# Substitutions at a nanobody's interface with ThiS

A surface that mixes hydrocarbon, charge and exposed backbone makes competing demands on a binder. Covering its nonpolar side chains releases water, but any polar group buried along the way needs a new partner. This site on ThiS, a thiamine biosynthesis protein from Alphaproteobacteria, posed that problem: its strands carried small hydrophobic residues beside a glutamate, while nearby loops presented an asparagine, an arginine and a phenylalanine.

Target sequence: MTENKTLLAIRVNGKAAETQAVTISDLLAERGLDITRPGIAVAVNRKVVPRAAWPNTPLAPQDEIEIVQPFSGG

Starting nanobody: EVQLVESGGGLVQPGGSLTLSCAASGFTLSNFDKAWYRQAPGKKRELVAGVFATGVLYYMDSVKGRFTISRDNAKNSVYLQMNSLRAEDTAVYYCAAQDQTDDSLLYWGQGTLVTVSS

Structure prediction before any mutation:
Amino acid sequence: MTENKTLLAIRVNGKAAETQAVTISDLLAERGLDITRPGIAVAVNRKVVPRAAWPNTPLAPQDEIEIVQPFSGG
Amino acid sequence: EVQLVESGGGLVQPGGSLTLSCAASGFTLSNFDKAWYRQAPGKKRELVAGVFATGVLYYMDSVKGRFTISRDNAKNSVYLQMNSLRAEDTAVYYCAAQDQTDDSLLYWGQGTLVTVSS
Repeated sequence: MTENKTLLAIRVNGKAAETQAVTISDLLAERGLDITRPGIAVAVNRKVVPRAAWPNTPLAPQDEIEIVQPFSGG
Repeated sequence: EVQLVESGGGLVQPGGSLTLSCAASGFTLSNFDKAWYRQAPGKKRELVAGVFATGVLYYMDSVKGRFTISRDNAKNSVYLQMNSLRAEDTAVYYCAAQDQTDDSLLYWGQGTLVTVSS
């Protein structure tokens, strides 16, 4: 089988996006978020995903992802 | 002109309740992610609770079960019901809205003070 990095077509905060991320944790890291910081919230397909589940929650094609990220300061 | 105006802050005893309101003008709030933040004296501003533009509600662990966020799209408003208040909830509470079409665009209200004290 030809190994190929699949780009998933997903939606992030209402915008179409493509990602090589496999899990929620990977997606957050790809987007430059420090997942050790408090103040991040994630929902997948209209369900909030708790932080403990981020490393083990896979992404699927056409997932609707909502992300709230910490403020970097004013 | 875009504006968010918070109201409902005040002095309350531990165990008491308050309802905060945030009314938007100059834009349609339902298209935005909406959130409440708070800043206690000497602390960084922190996320408390919010509602994504899709309608999904979320709460930080420190307030889950005590705070309820709701929205009224017809009144262009979002609300935070705060129950079982504790001294550590004392802070200036801010309403924020982020434009779904522009990830960098973030609107803030001026804040409303909540003091929880005996």

Residues are numbered sequentially along each chain, without an antibody numbering scheme. Every structure and every effect on binding described here was computed, not measured.

In the starting design, the nanobody's CDR2 lay against target residues A41, R46 and E66 through V68, while its Y37, L106 and W108 gathered around target F71. Each candidate was built from and compared with the reference, meaning the best design up to that point.

## F52A

Replacing the CDR2 phenylalanine with alanine, F52A, ranked lower than the starting design. The ring had rested on target E66, I67 and V68, and without it the nanobody could not be placed reliably. A methyl group probably covered too little of that strand. F52 stayed.

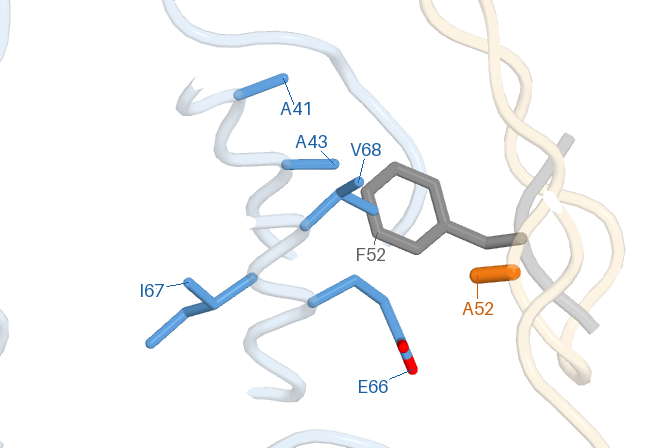
F52A near target A41, E66, I67 and V68, with the old side chain in gray, the new one in orange and target residues in blue. Dashes in these pictures mark polar contacts in a single prediction; the text goes by what most predictions agree on, which may be fewer bonds.

## D33H and T54S

This candidate paired D33H in CDR1 with T54S in CDR2, and it scored above the reference. D33 had held a negative charge close to target E66. Histidine instead lay against E66 and V68 and hydrogen-bonded to target N13. Where T54 had simply touched target R46 and E66, serine made backbone hydrogen bonds with both and a further hydrogen bond to E66.

The pose shifted too, bringing binder F52 onto target A41 and V42, bonding binder Y37 to the backbone of target G39, and drawing binder Y58 off target V68. Relief of repulsion and better hydrogen bonding may both have contributed. The pair was carried forward.

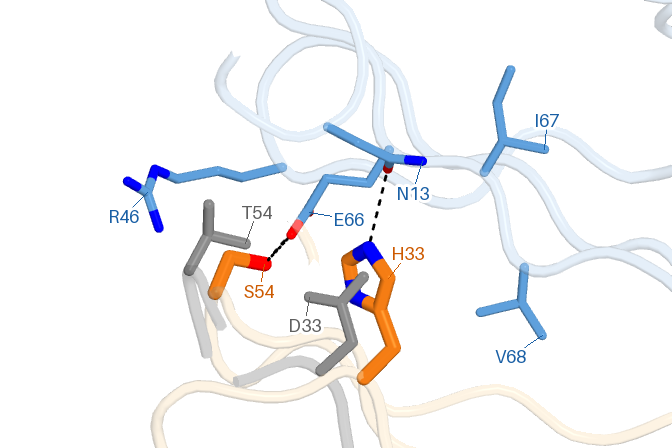
D33H and T54S with target N13, R46, E66 and V68.

## L106T

In CDR3, L106T ranked about level with the reference. Leucine had leaned on target F71, whereas threonine found no lasting partner, and the bond from binder Y37 to target G39 disappeared. Those contacts apparently mattered little in this setting. The reference kept L106.

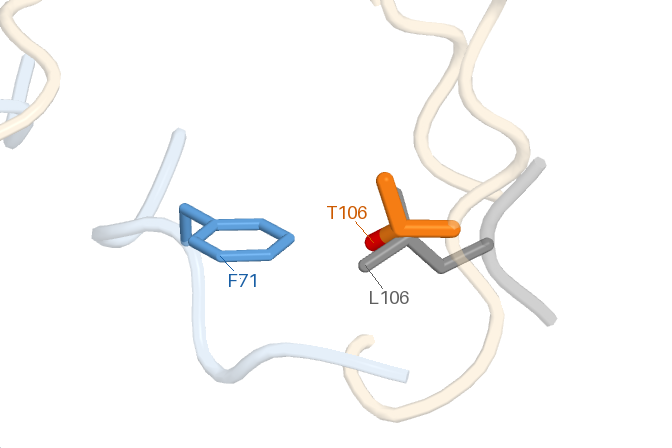
L106T beside target F71.

## V56I and D103E

Lengthening side chains with V56I in CDR2 and D103E in CDR3 was expected to hurt binding. Each preserved its local interaction: I56 still met target R46, and E103 still formed a salt bridge with target R31. Elsewhere, binder Q98 lost its hydrogen bond to the backbone of target I67. The added bulk may have disturbed the fit, but the contacts did not single out either substitution, and both were dropped.

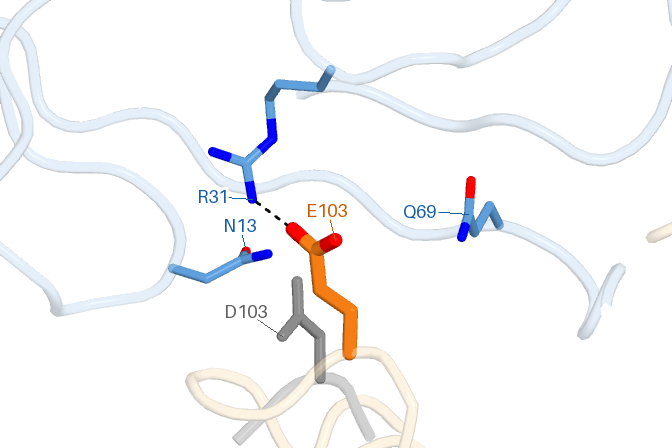
D103E with target N13, R31 and Q69.

## H33Q and F52N

With amides introduced by H33Q in CDR1 and F52N in CDR2, the candidate scored far below the reference. H33 had bonded to target N13, and F52 had spanned target A41, V42, A43, E66 and V68. No dependable arrangement emerged for the new complex. Small or flexible polar groups were plausibly poor replacements for rings on this largely nonpolar patch, and neither was kept.

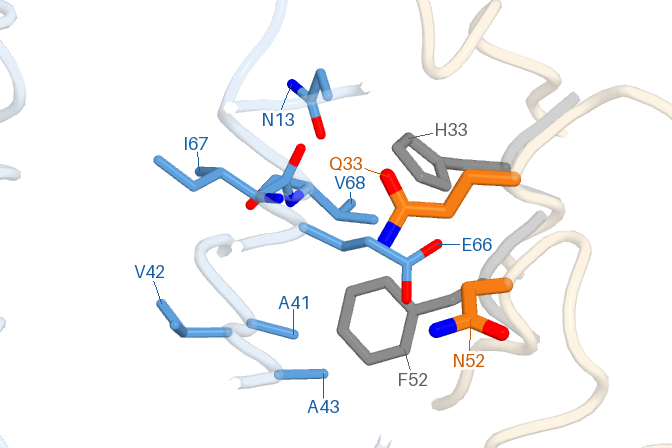
H33Q and F52N laid onto the reference pose, near target N13, A41, E66 and V68.

## L57P and Y58F

The adjacent CDR2 substitutions L57P and Y58F ranked higher and became part of the reference. Position 57 only grazed target V48, before and after. Without its hydroxyl, the ring at 58 kept target A41 and V48 and also reached V68. Binder F52 gained target I67 and binder T101 met target K15, although binder Y37 lost its bond to target G39.

Phenylalanine may have settled more easily among these hydrocarbon side chains, or proline may have helped by restricting the backbone. The candidate could not separate those effects.

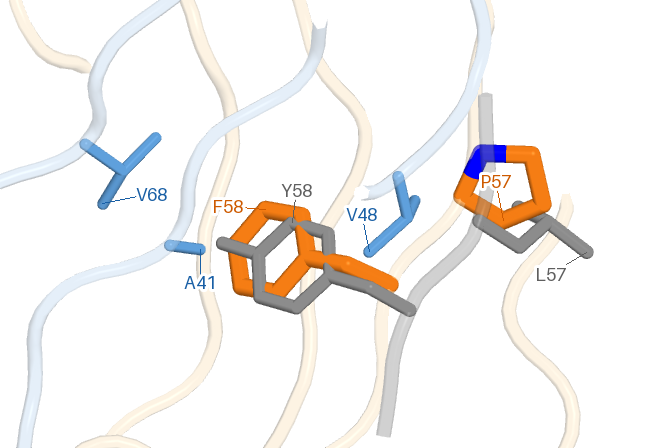
L57P and Y58F alongside target A41, V48 and V68.

## H33Y and F52E

Combining H33Y in CDR1 with F52E in CDR2 ranked far lower and was discarded. The prediction gave no trustworthy placement, so the explanation rests on the old contacts. F52 had covered target A41 through A43 and E66 through V68. A glutamate there would bring charge onto nonpolar surface and close to E66, a likely penalty, though the larger ring at 33 could also have interfered.

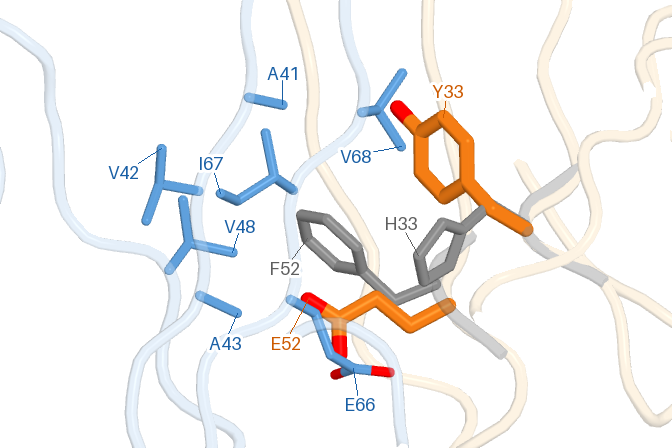
H33Y and F52E superimposed on the reference pose, with target A41, A43, E66 and V68.

## H33Y and F58Y

Placing tyrosines in CDR1 and CDR2, through H33Y and F58Y, scored below the reference. Y33 retained the hydrogen bond to target N13 but no longer touched E66, and Y58 let go of target V48. Binder Q98 also lost its bonds to the target backbone at I67 and Q69. Keeping the N13 bond was evidently not enough, perhaps because the bulkier side chains altered how the neighboring loop sat. H33 and F58 remained.

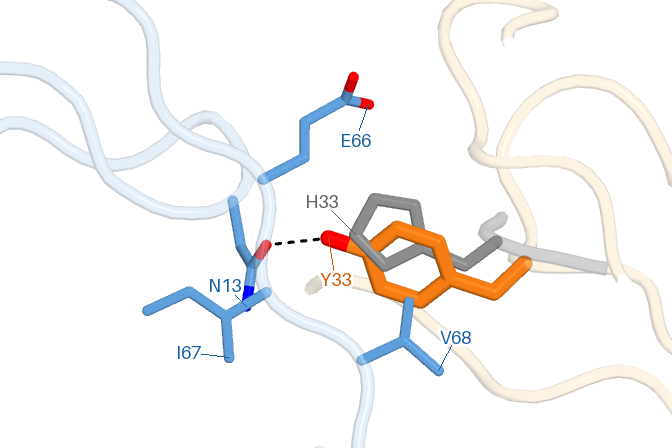
H33Y among target N13, E66, I67 and V68.

## F52L and Q100V

Together, F52L in CDR2 and Q100V in CDR3 were expected to hurt binding greatly. Of the broad target patch beneath the phenylalanine, leucine reached only E66. Valine at 100 still touched target N13, as glutamine had, while binder T101 came away from target K15. The lost coverage at 52 looked the likelier cause, though this pairing alone could not establish that. Neither substitution was retained.

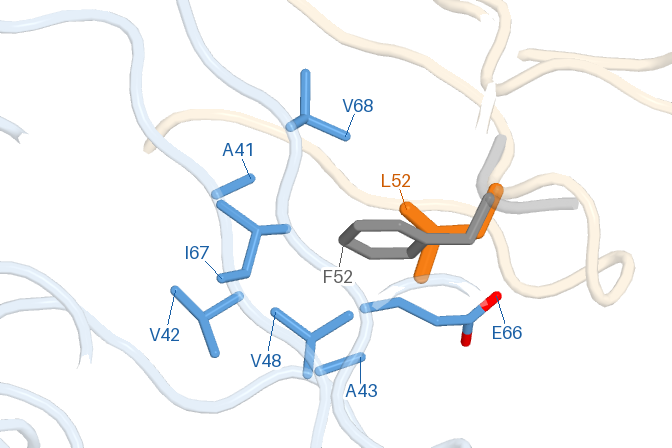
F52L with target A41, V42, A43, E66, I67 and V68.

## D103P

On its own, the CDR3 substitution D103P scored above the reference and was adopted. By this stage D103 lay against target Q69, and proline did the same. The gains appeared around target F71: binder A35 and A96 closed against it, and binder Y37 hydrogen-bonded to its backbone. In exchange, binder S54 lost its packing against target R46, and binder Q98 its bond to target I67.

Proline may have favored a CDR3 shape that enclosed F71 better. A substitution can matter even when its own partner stays the same.

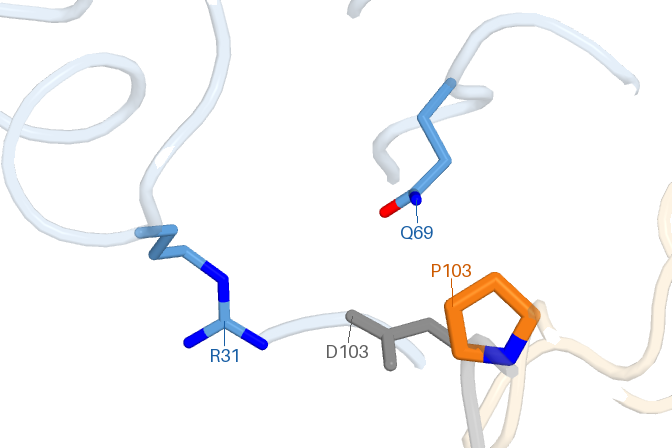
D103P near target R31 and Q69.

## V56D

Introducing an acid into CDR2 with V56D ranked far lower. Aspartate still touched target R46, but it formed no salt bridge and sat near the like charge of target E66. Binder S54 lost its backbone bond with R46, and binder T101 its contact with target K15. Repulsion and the cost of dehydrating a carboxylate probably outweighed any attraction to the arginine, so V56 stayed.

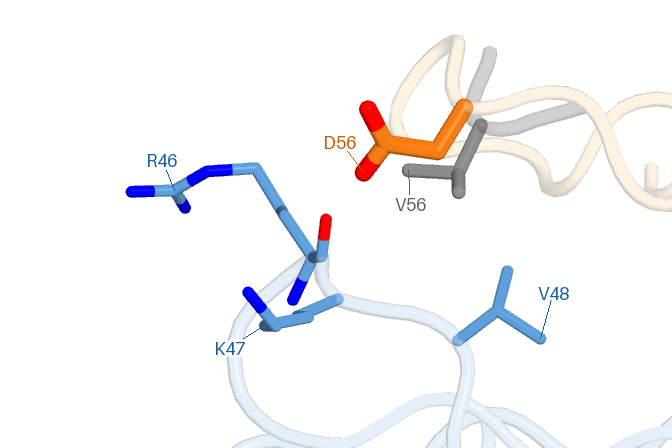
V56D next to target R46, K47 and V48.

## F52R and F58Y

A candidate carrying F52R and F58Y, both in CDR2, scored far below the reference and was set aside. Between them, the phenylalanines had covered the target's hydrophobic strand residues and V48. Their replacements left the nanobody's position uncertain. Arginine might seem a match for target E66, but most of the surface under position 52 was nonpolar and probably unsuited to either charge. The share due to F58Y was unresolved.

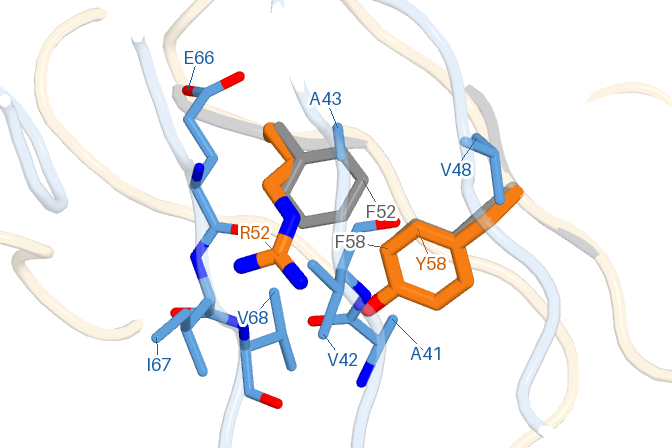
F52R and F58Y overlaid on the reference pose, with target A41, V48, E66 and V68.

## F52L

Made alone in CDR2, F52L ranked far lower. Leucine again touched only target E66, giving up A41, V42, A43, I67 and V68. This isolated position 52 and showed that the substitution needed no help from Q100V to do large predicted damage. Hydrophobicity alone seemed insufficient, with the patch favoring a broad, flat ring. F52 was retained.

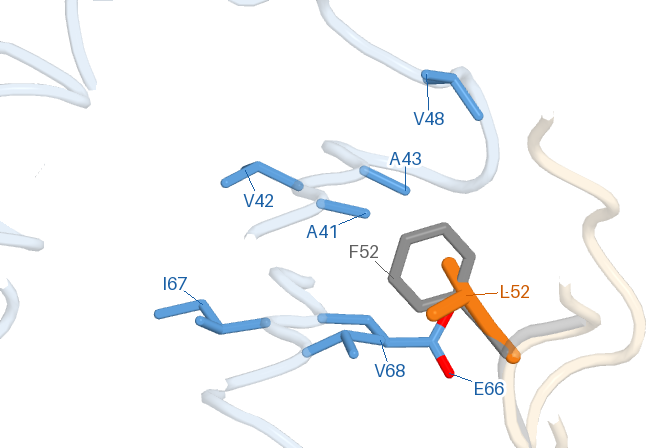
F52L facing target A41 through A43 and E66 through V68.

## H33N and Q100V

Pairing H33N in CDR1 with Q100V in CDR3 was expected to hurt binding. Asparagine preserved histidine's contact with target V68 and its bond to the I67 backbone, but lost N13 and E66. Valine kept the backbone hydrogen bond to target N13 without glutamine's packing against it. Both substitutions thus loosened the modelled hold on N13, a plausible reason for the decline, and neither went forward.

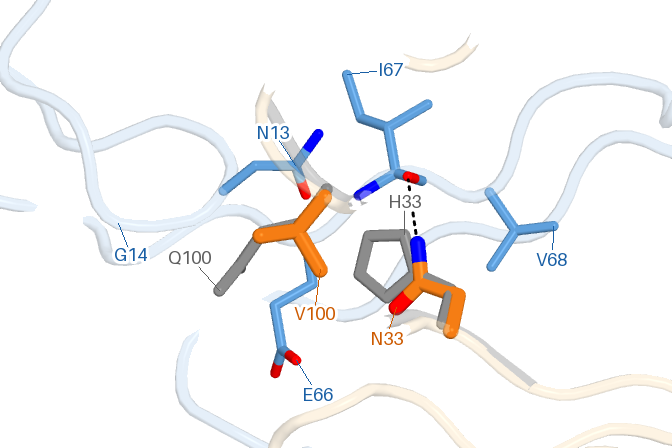
H33N and Q100V with target N13, G14, E66, I67 and V68.

## S54N and Q98L

The combination of S54N in CDR2 and Q98L in CDR3 scored far below the reference. Asparagine kept the backbone bond with target R46 but merely touched E66, to which serine had hydrogen-bonded. Q98 had bonded to the backbone of target Q69 and rested against F71, whereas leucine, whose side chain cannot hydrogen-bond, made no consistent contact.

The interactions gained earlier between target F71 and binder A35, Y37 and A96 also vanished. Either disruption could have driven the result, and the reference was unchanged.

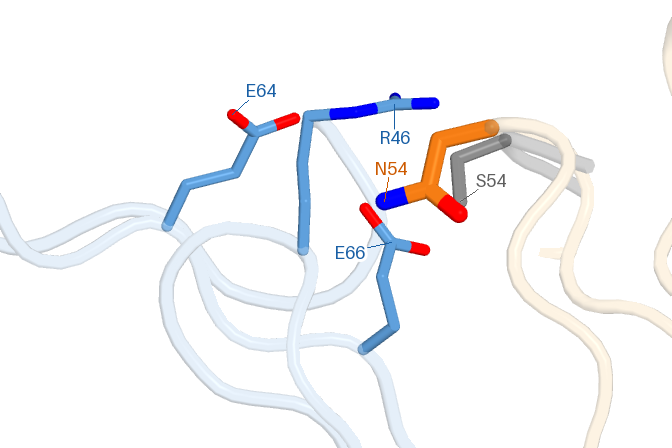
S54N beside target R46, E64 and E66.

## F58R and L106T

With F58R in CDR2 and L106T in CDR3, the candidate ranked higher and became the reference. Both positions actually touched less of the target: R58 kept A41 but left V48 and V68, and T106 kept F71 but left S72.

Elsewhere, binder R45 bonded to the backbone of target G73, binder A53 made a backbone bond to target E66, and binder Q98 settled against target Q69. Binder Y37 lost its bond to target F71, while binder L47 and F52 parted from target G39 and I67, respectively. The new hydrogen bonds may have outweighed these losses, but the contacts offered no clear explanation. L106T had been neutral in an earlier background, which hinted at a role for R58 without isolating it.

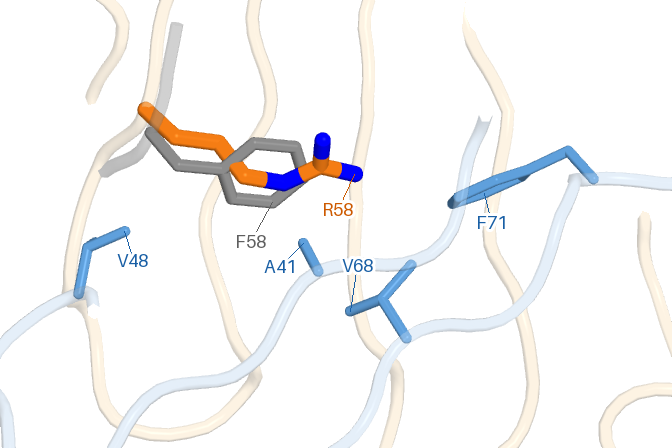
F58R with target A41, V48, V68 and F71.

## The design with D33H, T54S, L57P, Y58R, D103P and L106T

That candidate was the best overall. It ranked far higher than the starting design, and its interface was predicted with confidence.

Final sequence: EVQLVESGGGLVQPGGSLTLSCAASGFTLSNFHKAWYRQAPGKKRELVAGVFASGVPRYMDSVKGRFTISRDNAKNSVYLQMNSLRAEDTAVYYCAAQDQTDPSLTYWGQGTLVTVSS

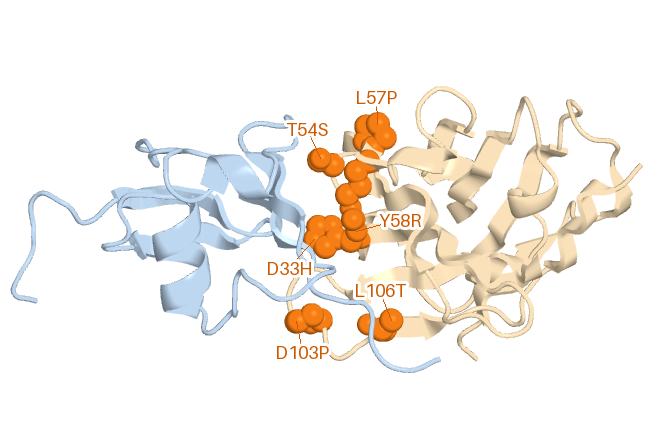
The whole final complex, with the target in pale blue, the binder in pale orange and side chains that differ from the start as orange spheres.

## What this target wants from a binder

Above all, the predictions favored phenylalanine at binder position 52, spread over target A41, V42, A43, E66 and V68. Beside it, they favored compact hydrogen-bonding residues: histidine at 33 to reach target N13 and the I67 backbone, and serine at 54 to engage target E66. A small, uncharged valine at 56 suited the space by target R46.

Target F71 formed the other center of the interface, surrounded by binder A35, Y37, A96, Q98 and W108. Proline at 103 appeared to support this arrangement, and the best designs kept glutamines at 98 and 100 against target Q69 and N13. Binder position 106 accepted leucine or threonine, and 58 did not need to be aromatic.

The predictions argued against smaller, aliphatic or charged replacements at 52, and against acidic side chains near target E66, most clearly at 56. With less certainty, because those substitutions came in pairs, they also disfavored giving up hydrogen bonds to target N13, E66 and the backbone around Q69.